The target was the HTH-type transcriptional repressor KstR from unclassified Chloroflexota.

Target sequence: MSQGPNVARGPAGPRAGDARAAGKQERRERLYDAALALFREQGYEQTTVDQIARRAGLAKGTFFNYFPTKDAILRYMGEREIGRLGAAGMLGGSASAVANLKRFMAALAGSLEADRALVKLIFDKGVTVPELLIGNAGGFSIRPAASLMIRRAQKLREINPLLDPDVLADTLDALYLQQLVRWCNTEVAYPLGERMTGMLDLLLLGIAERPTPAP

Starting minibinder sequence: SSSEEDVFDDLAEAFFIVQEAYNNGGSEDDLDYAKELLERVMKETEDSDPVLYDIAADLLEEVTKLLGRR

Computed backbone of the complex, before any changes:
Amino acid sequence: MSQGPNVARGPAGPRAGDARAAGKQERRERLYDAALALFREQGYEQTTVDQIARRAGLAKGTFFNYFPTKDAILRYMGEREIGRLGAAGMLGGSASAVANLKRFMAALAGSLEADRALVKLIFDKGVTVPELLIGNAGGFSIRPAASLMIRRAQKLREINPLLDPDVLADTLDALYLQQLVRWCNTEVAYPLGERMTGMLDLLLLGIAERPTPAP
Amino acid sequence: SSSEEDVFDDLAEAFFIVQEAYNNGGSEDDLDYAKELLERVMKETEDSDPVLYDIAADLLEEVTKLLGRR
């Protein structure tokens, strides 16, 4: 049985054949947890990559094996949370892919509303305007998760299968990112979840597969 | 149960790998690992959870496509 990182996260019992990739992912998770803790304790600007590596129990300089810059870990924070929520949406207990997409969007809004200060930090330090415009939204893009859920919805005939799922995912991602940027920068936060689910409902009304009348 | 946690953990990790590949390009090693995870999930769920089986199969199709693009 593998010791160390895999044991800390994994269930009981070994998973033969996957130790190398699991070990790499476990070390990324340790760096992520360490960085998040340090950013909350002493602030982003005051935290160095060497402090993050040391807090994670890793050798000095190891940070750059996983993240090219301190800013890159902010992008990973967003990607990780969206990935977790996407997986939860896919597993979401409904055979309907559209229902699971709605669950994903609602859970995403809840996560963003729960820590608006962290979201704003990620935008202030981890994203540039050109990156937003070309789809590198600093770990906030939902395009990959949305594309997977849309493709499954098309397979199940809940969304028109003749539409390009990448264009649909890009459209949803663009609407979501615009709202997220606006929401992060207003003085008084509005209910982001209601706005995001409303936008999704409008998009689905325009693109949902409509039954043909029976002969 | 620990078997249900294994399936969820495997699916979540495979989903992370697919997302990283779409955002930043995926390594062949990471995509091969995702493939192993998804094949295991499919074997574990084929008789017990057809919804999870189908989700894993859909993700496996994406992993296979990404491996072909590299």

All structures and binding changes here were computed predictions, not measurements.

## Design 1: Asp6→Asn/Glu13→Leu/Asp29→Asn

These substitutions removed three negative charges from the starting binder, which had no reliable placement on the target and thus no assignable contacts. With the start as the baseline, predicted affinity stayed about level. Leu13 lay against target Gln25, while neither asparagine found a lasting partner. The start remained the incumbent, the design on which the next was built.

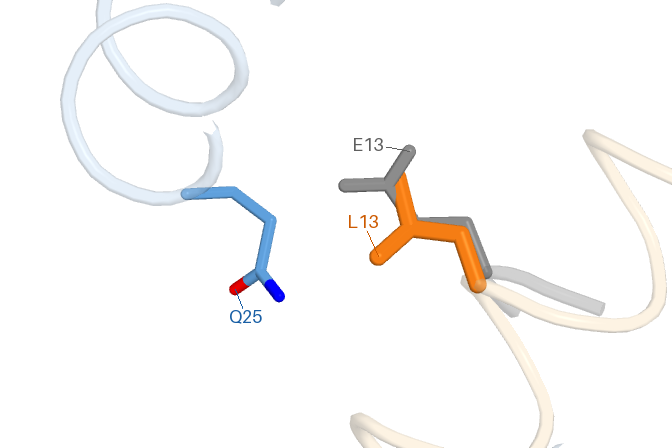
Glu13→Leu beside target Gln25, with the old side chain in gray, the new one in orange and the target residue in blue. Dashes in these pictures mark polar contacts in a single prediction; the text goes by what most predictions agree on, which may be fewer bonds.

## Design 2: Phe16→Ile/Asp29→Glu/Ile55→Val

One residue changed in each binder helix, again with no dependable earlier contacts. The computed verdict was improved binding, and this became the incumbent. Ile16 packed against target Tyr76, Arg80 and Gly83, Glu29 formed a salt bridge with target Arg20, and Val55 met target Met90 and Arg152. Smaller hydrophobic side chains may have let helices 1 and 3 settle onto the target, though no substitution was tested alone.

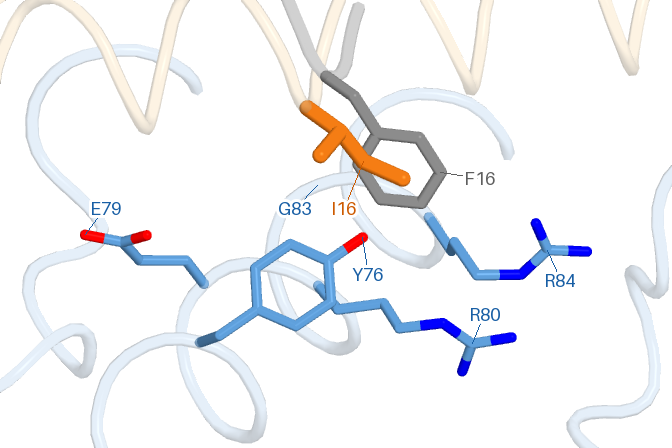
Phe16→Ile among target Tyr76, Glu79, Arg80, Gly83 and Arg84.

## Design 3: Val18→Ile

Binder Val18, in helix 1, had no consistent target contact. Scoring Val18→Ile suggested better predicted binding, and the substitution was kept. Ile18 just grazed target Leu148. Elsewhere, binder Asp54 gained a salt bridge with target Arg152 and binder Val55 reached target Leu91, while binder Asn23 lost its hydrogen bond to target Glu79. The added carbon may have helped mainly by adjusting how the helices sat.

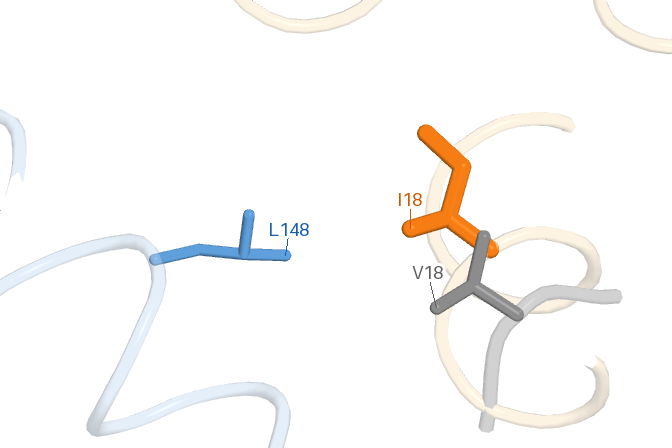
Val18→Ile near target Leu148.

## Design 4: Ile16→Val/Gln19→Val/Glu36→Asp

In helix 1, Ile16 had rested on target Arg80 and Gly83, while Gln19 touched target Pro144 and hydrogen-bonded to the backbone of target Glu79. Glu36, in helix 2, lay near the like-charged target Asp18. In this variant, the modelled interaction was weakened, so the incumbent stood. Val16 lost the Arg80 contact, Val19 could not supply the hydrogen bond, and Asp36 still faced Asp18. Binder Asp9 also lost a salt bridge with target Arg84. The shorter side chains probably gave up reach without relieving repulsion.

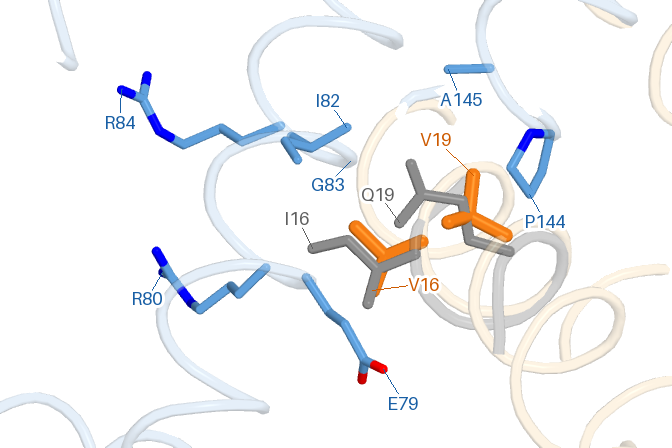
Ile16→Val/Gln19→Val with target Glu79, Arg80, Gly83 and Pro144.

## Design 5: Leu11→Ile/Glu29→Asp/Glu36→His/Leu59→Tyr

Leu11 in helix 1 had covered target Ala87 and Leu91, and Leu59 in helix 3 target Leu148. Glu29 had paired with target Arg20, and Glu36 neighboured target Asp18. Relative to the incumbent, predicted affinity fell sharply, and the design was dropped. No credible binding arrangement remained to inspect. Altered branching at position 11 or a bulky ring at 59 could have spoiled the hydrophobic fit.

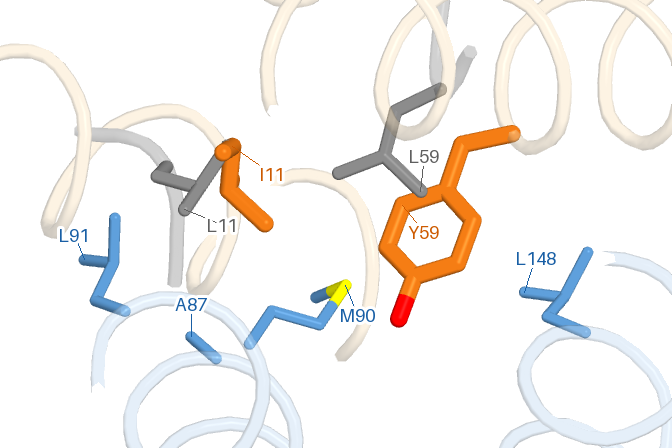
Leu11→Ile/Leu59→Tyr with target Ala87, Met90, Leu91 and Leu148.

## Design 6: Asp58→Glu

Asp58, in binder helix 3, already made salt bridges with target Arg152 and Lys155. The verdict on Asp58→Glu was improved predicted binding, giving a new incumbent. Glu58 kept both bridges and also packed against both partners. Because the charge was unchanged, the likely benefit was glutamate's extra methylene, which let it lie along these long basic side chains.

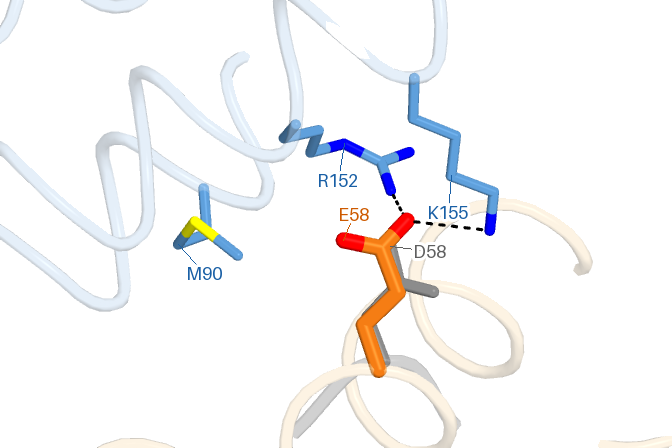
Asp58→Glu with target Met90, Arg152 and Lys155.

## Design 7: Asp32→Glu

Binder Asp32, in helix 2, had no regular partner on the target. Scoring Asp32→Glu suggested essentially unchanged predicted binding, and it was not adopted. Glu32 found no partner either, so extra length presumably had little to offer. Binder Glu29 lost a hydrogen bond to the target Ala21 backbone, and binder Tyr33 left target Gln25, at no evident cost.

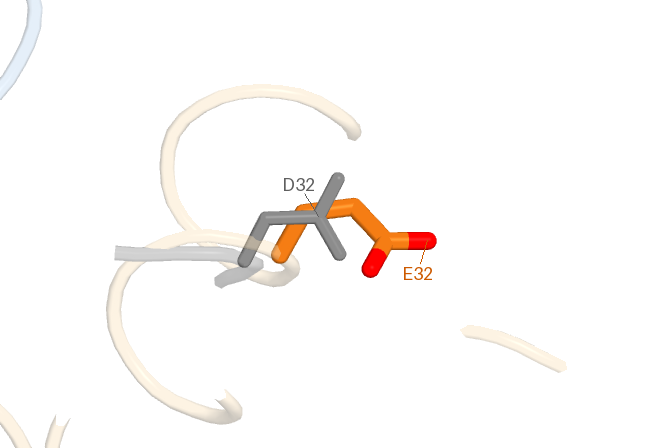
Asp32→Glu, with no target residue near enough to draw.

## Design 8: Glu13→Gln/Asn23→Gly/Asp30→Glu

Glu13 in helix 1 had brushed target Gln25, loop residue Asn23 had leaned on target Asn136, and Asp30 in helix 2 had paired with target Lys24. In this variant, the predicted interaction was greatly weakened, and the incumbent stayed. Gln13 packed against Gln25, Gly23 only skimmed target Glu79 and Gly138, and Glu30 paired with target Arg28 instead. Binder Glu29 also came away from target Ala21. These shifts did not single out a cause.

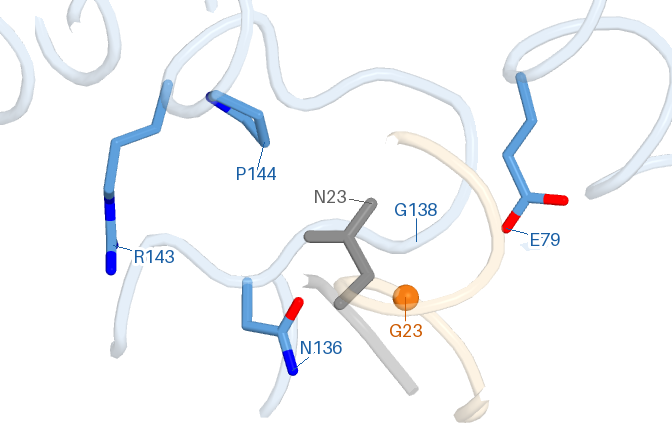
Asn23→Gly with target Glu79, Asn136 and Gly138.

## Design 9: Ala12→Glu/Ile18→Leu/Tyr22→Phe/Glu29→Lys

Along helix 1, Ala12 had contacted target Arg84, Ile18 had grazed target Leu148, and Tyr22 had lain on target Pro144. Glu29 had hydrogen-bonded to the target Ala21 backbone. Against the incumbent, these substitutions lowered predicted affinity steeply and were discarded. The binder could no longer be placed reliably. Glu12 may have crowded a tight spot, or Lys29 may have been repelled by nearby basic target residues.

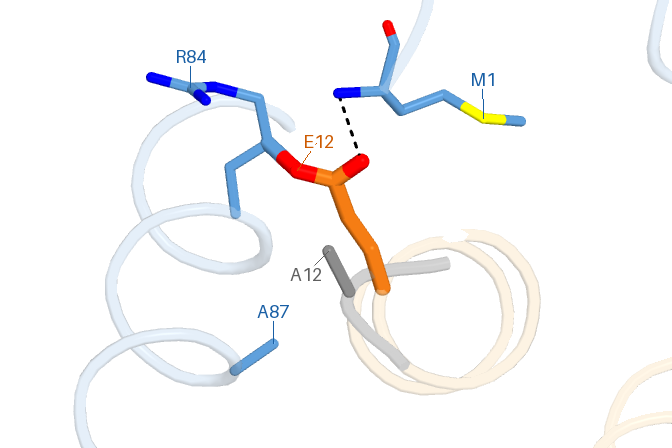
Ala12→Glu with target Met1, Arg84 and Ala87.

## Design 10: Phe15→Asn/Ile18→Arg/Tyr33→Val

Phe15, in helix 1, had spanned target Gly83, Gly86, Ala87, Met90, Ala145 and Leu148, with binder Ile18 at the edge. Tyr33, in helix 2, had covered target Ala21, Ala22 and Gln25. The computed verdict was roughly unchanged binding, and the incumbent held. However, the binder docked differently. Asn15 hydrogen-bonded to target Ser147 and the target Pro144 backbone, Arg18 paired with target Asp166 while near target Arg151, and Val33 met target Arg9 and Ala12. New polar contacts apparently offset lost packing, which said little about tolerance in the earlier arrangement.

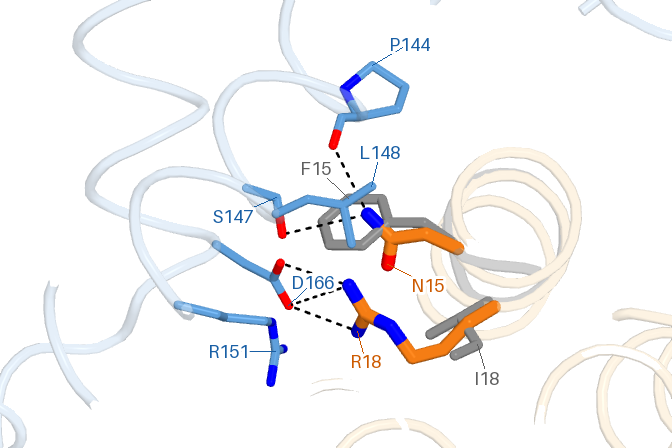
Phe15→Asn/Ile18→Arg with target Pro144, Ser147, Leu148, Arg151 and Asp166, the old binder superimposed on the new pose.

## Design 11: Lys65→Trp

Lys65, in binder helix 3, had sat near target Arg151, another positive charge. Scoring Lys65→Trp suggested far poorer predicted binding, so lysine stayed. Trp65 made no lasting target contact. Binder Phe15 lost target Met90, and binder Gln19 moved its hydrogen bond from the backbone of target Glu79 to that of Ser141. Removing an apparent repulsion had not helped, and the contacts did not explain so large a loss.

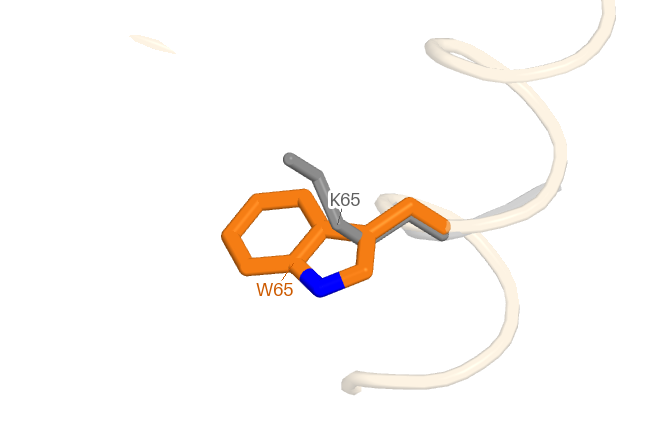
Lys65→Trp, with the old binder superimposed on the new pose and no target residue near enough to draw.

## Design 12: Glu20→Thr

Glu20, in helix 1, had formed a salt bridge with target Arg28 while lying near the acidic target Glu79. In the Glu20→Thr variant, the modelled interaction was weakened, and the incumbent remained. Thr20 packed against and hydrogen-bonded to Glu79 but did not reach Arg28, and binder Glu58 lost its packing on target Arg152. A short, branched side chain may have filled this site less well than a long one.

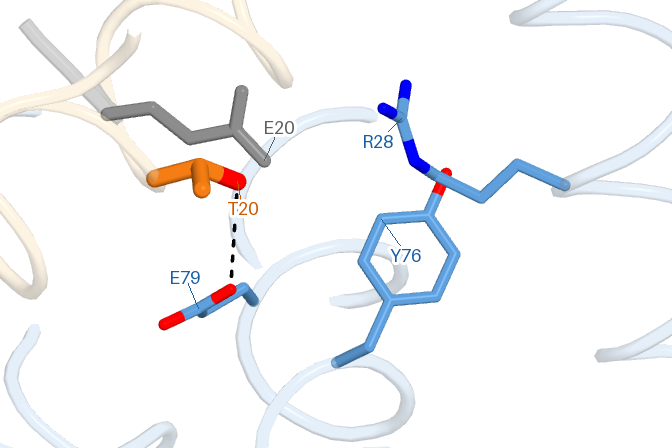
Glu20→Thr with target Arg28, Tyr76 and Glu79.

## Design 13: Phe15→Met/Glu20→Met/Leu59→Ile

Phe15 had occupied the patch between target Gly83 and Leu148, Glu20 had bridged to target Arg28, and Leu59 had rested on target Leu148. With the incumbent as the baseline, predicted affinity rose, and all three substitutions were carried forward. Met15 kept the patch except target Met90, which Ile59 touched lightly along with Leu148. Met20 lay across target Arg28, Tyr76 and Glu79. Methionine plausibly offered reach there without charge repulsion, although its contribution was not isolated.

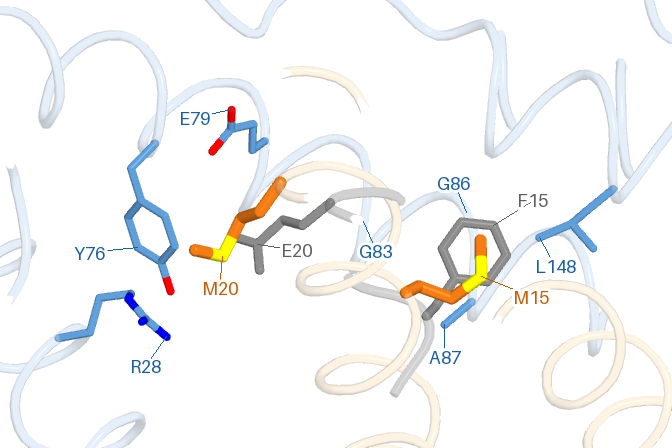
Phe15→Met/Glu20→Met with target Arg28, Tyr76, Glu79, Gly83, Ala87 and Leu148.

## Design 14: Asp6→Asn/Ile16→Gln/Leu37→Tyr/Val55→Ile

Ile16 had packed against target Tyr76, Arg80, Gly83 and Arg84, and binder Val55 against target Met90 and Arg152. Binder Asp6 and Leu37 had no stable contacts. The verdict was reduced predicted binding, and the design was set aside. Gln16 hydrogen-bonded to Tyr76 but lost Gly83 and Arg84. Ile55 kept the same partners, Asn6 met target Gly4, and Tyr37 found none. Poorer nonpolar coverage at position 16 was one plausible cause.

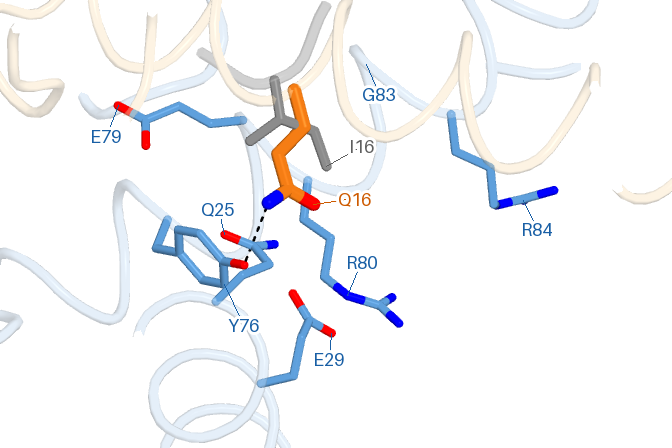
Ile16→Gln with target Tyr76, Arg80, Gly83 and Arg84.

## Design 15: Asp6→Thr/Tyr22→Thr/Glu36→Lys

Binder Asp6 had lacked a partner, Tyr22 had touched target Pro144, and Glu36 had faced target Asp18. In this variant, the predicted interaction was about preserved, leaving the incumbent in place. Thr6 stayed unengaged, and Thr22 still reached Pro144. Lys36 only brushed Asp18, perhaps too loosely for the charge reversal to matter.

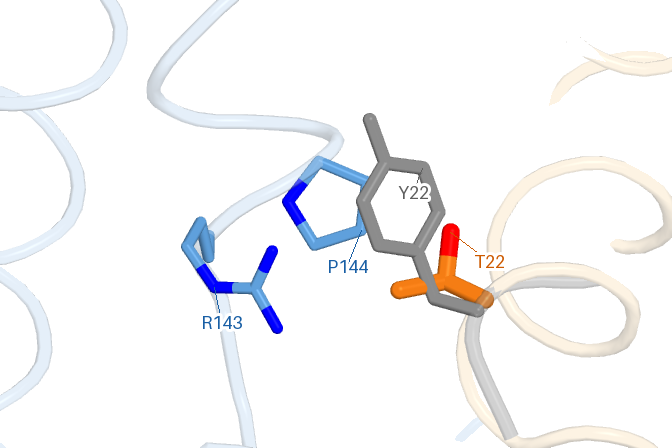
Tyr22→Thr with target Arg143 and Pro144.

## Design 16: Asp30→Glu

Binder Asp30 by now bridged both target Lys24 and Arg28. Compared with the incumbent, Asp30→Glu kept predicted affinity near baseline and was not retained. Glu30 paired only with Arg28, which apparently sufficed. This hinted that the substitution alone had not caused the loss in Design 8, though the surrounding sequence had since changed.

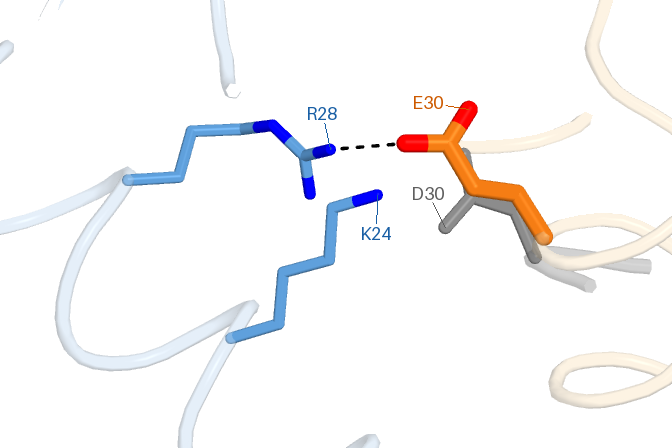
Asp30→Glu with target Lys24 and Arg28.

## Design 17: Asn23→Gly/Asn24→Ser/Leu52→Val/Leu67→Ile

In the loop after helix 1, Asn23 had hydrogen-bonded to target Glu79, and in helix 3, Leu52 had packed against target Leu91. Binder Asn24 and Leu67 had no persistent contacts. The computed verdict was improved binding, making this the incumbent. Ser24 hydrogen-bonded to Glu79 through both backbone and side chain. Gly23 and Val52 only grazed the former partners, and Ile67 remained free. Glycine's flexibility may have helped position serine, which would fit its presence without Ser24 in the much poorer Design 8.

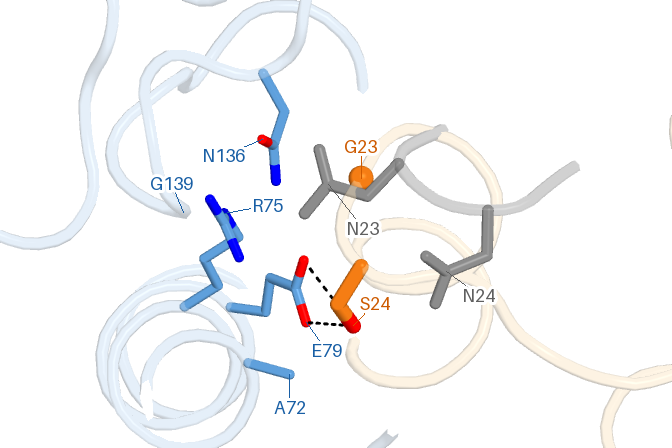
Asn23→Gly/Asn24→Ser with target Arg75, Glu79 and Asn136.

## Design 18: Asp9→Ser

Binder Asp9, in helix 1, had made glancing contact with target Ala12. Scoring Asp9→Ser suggested about the same predicted binding, so aspartate stayed. Ser9 had no steady partner, and the lost contact had probably contributed little.

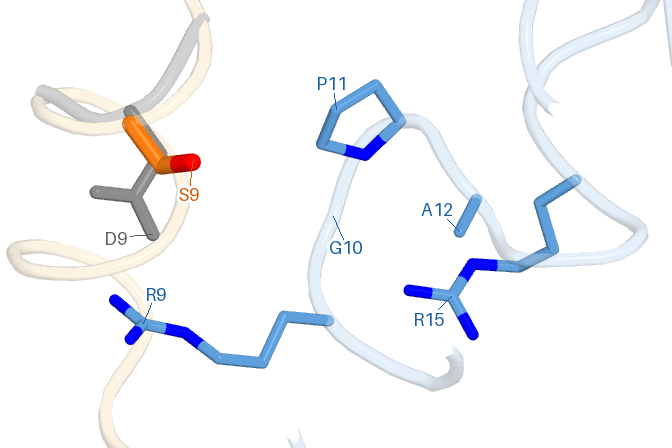
Asp9→Ser with target Arg9, Pro11, Ala12 and Arg15.

## What the predictions favored

Design 17 was the best overall, with a confidently modelled interface and far better predicted binding than the start.

Final sequence: SSSEEDVFDDLAEAMIIIQMAYGSGGSEEDLDYAKELLERVMKETEDSDPVVYDVAAEILEEVTKLIGRR

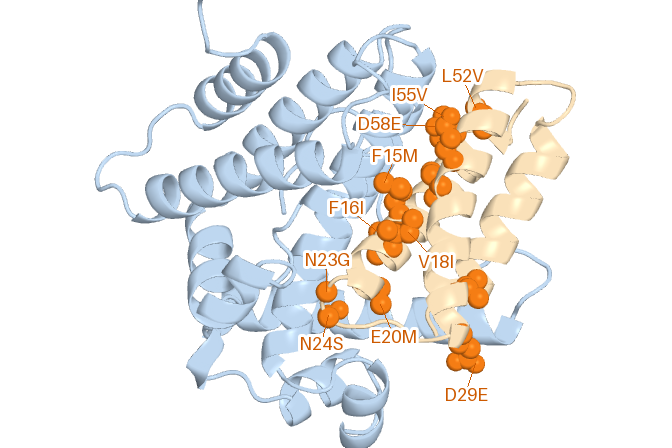
The final complex, with the target in pale blue, the binder in pale orange and side chains that differ from the start as orange spheres.

The predictions favored a nonpolar face on binder helix 1. Phe8 and Leu11 covered target Leu91, a small Ala12 sat against target Arg84, Met15 filled the patch from target Gly83 to Leu148, and Ile16 and a long Met20 met target Tyr76. Val55 extended this surface from helix 3 onto target Met90 and Leu91.

Beside that face, they favored hydrogen-bonding side chains: Gln19 for the backbone of target Ser141 and Ala145, and Ser24 for target Glu79. Acidic binder residues matched the basic rim, with Asp10 at target Arg15, Glu29 and Asp30 at the target's Lys24 and Arg28 patch, Glu62 at target Arg151, and Glu58 at target Arg152 and Lys155. Only binder Ile18 and Glu58 were shown to improve the prediction individually.

The predictions disfavored threonine at binder position 20 and, strongly, tryptophan at 65. Less certainly, because the substitutions came in groups, they argued against shortening positions 16 and 19, making 16 polar, or adding bulk at 12 and 59.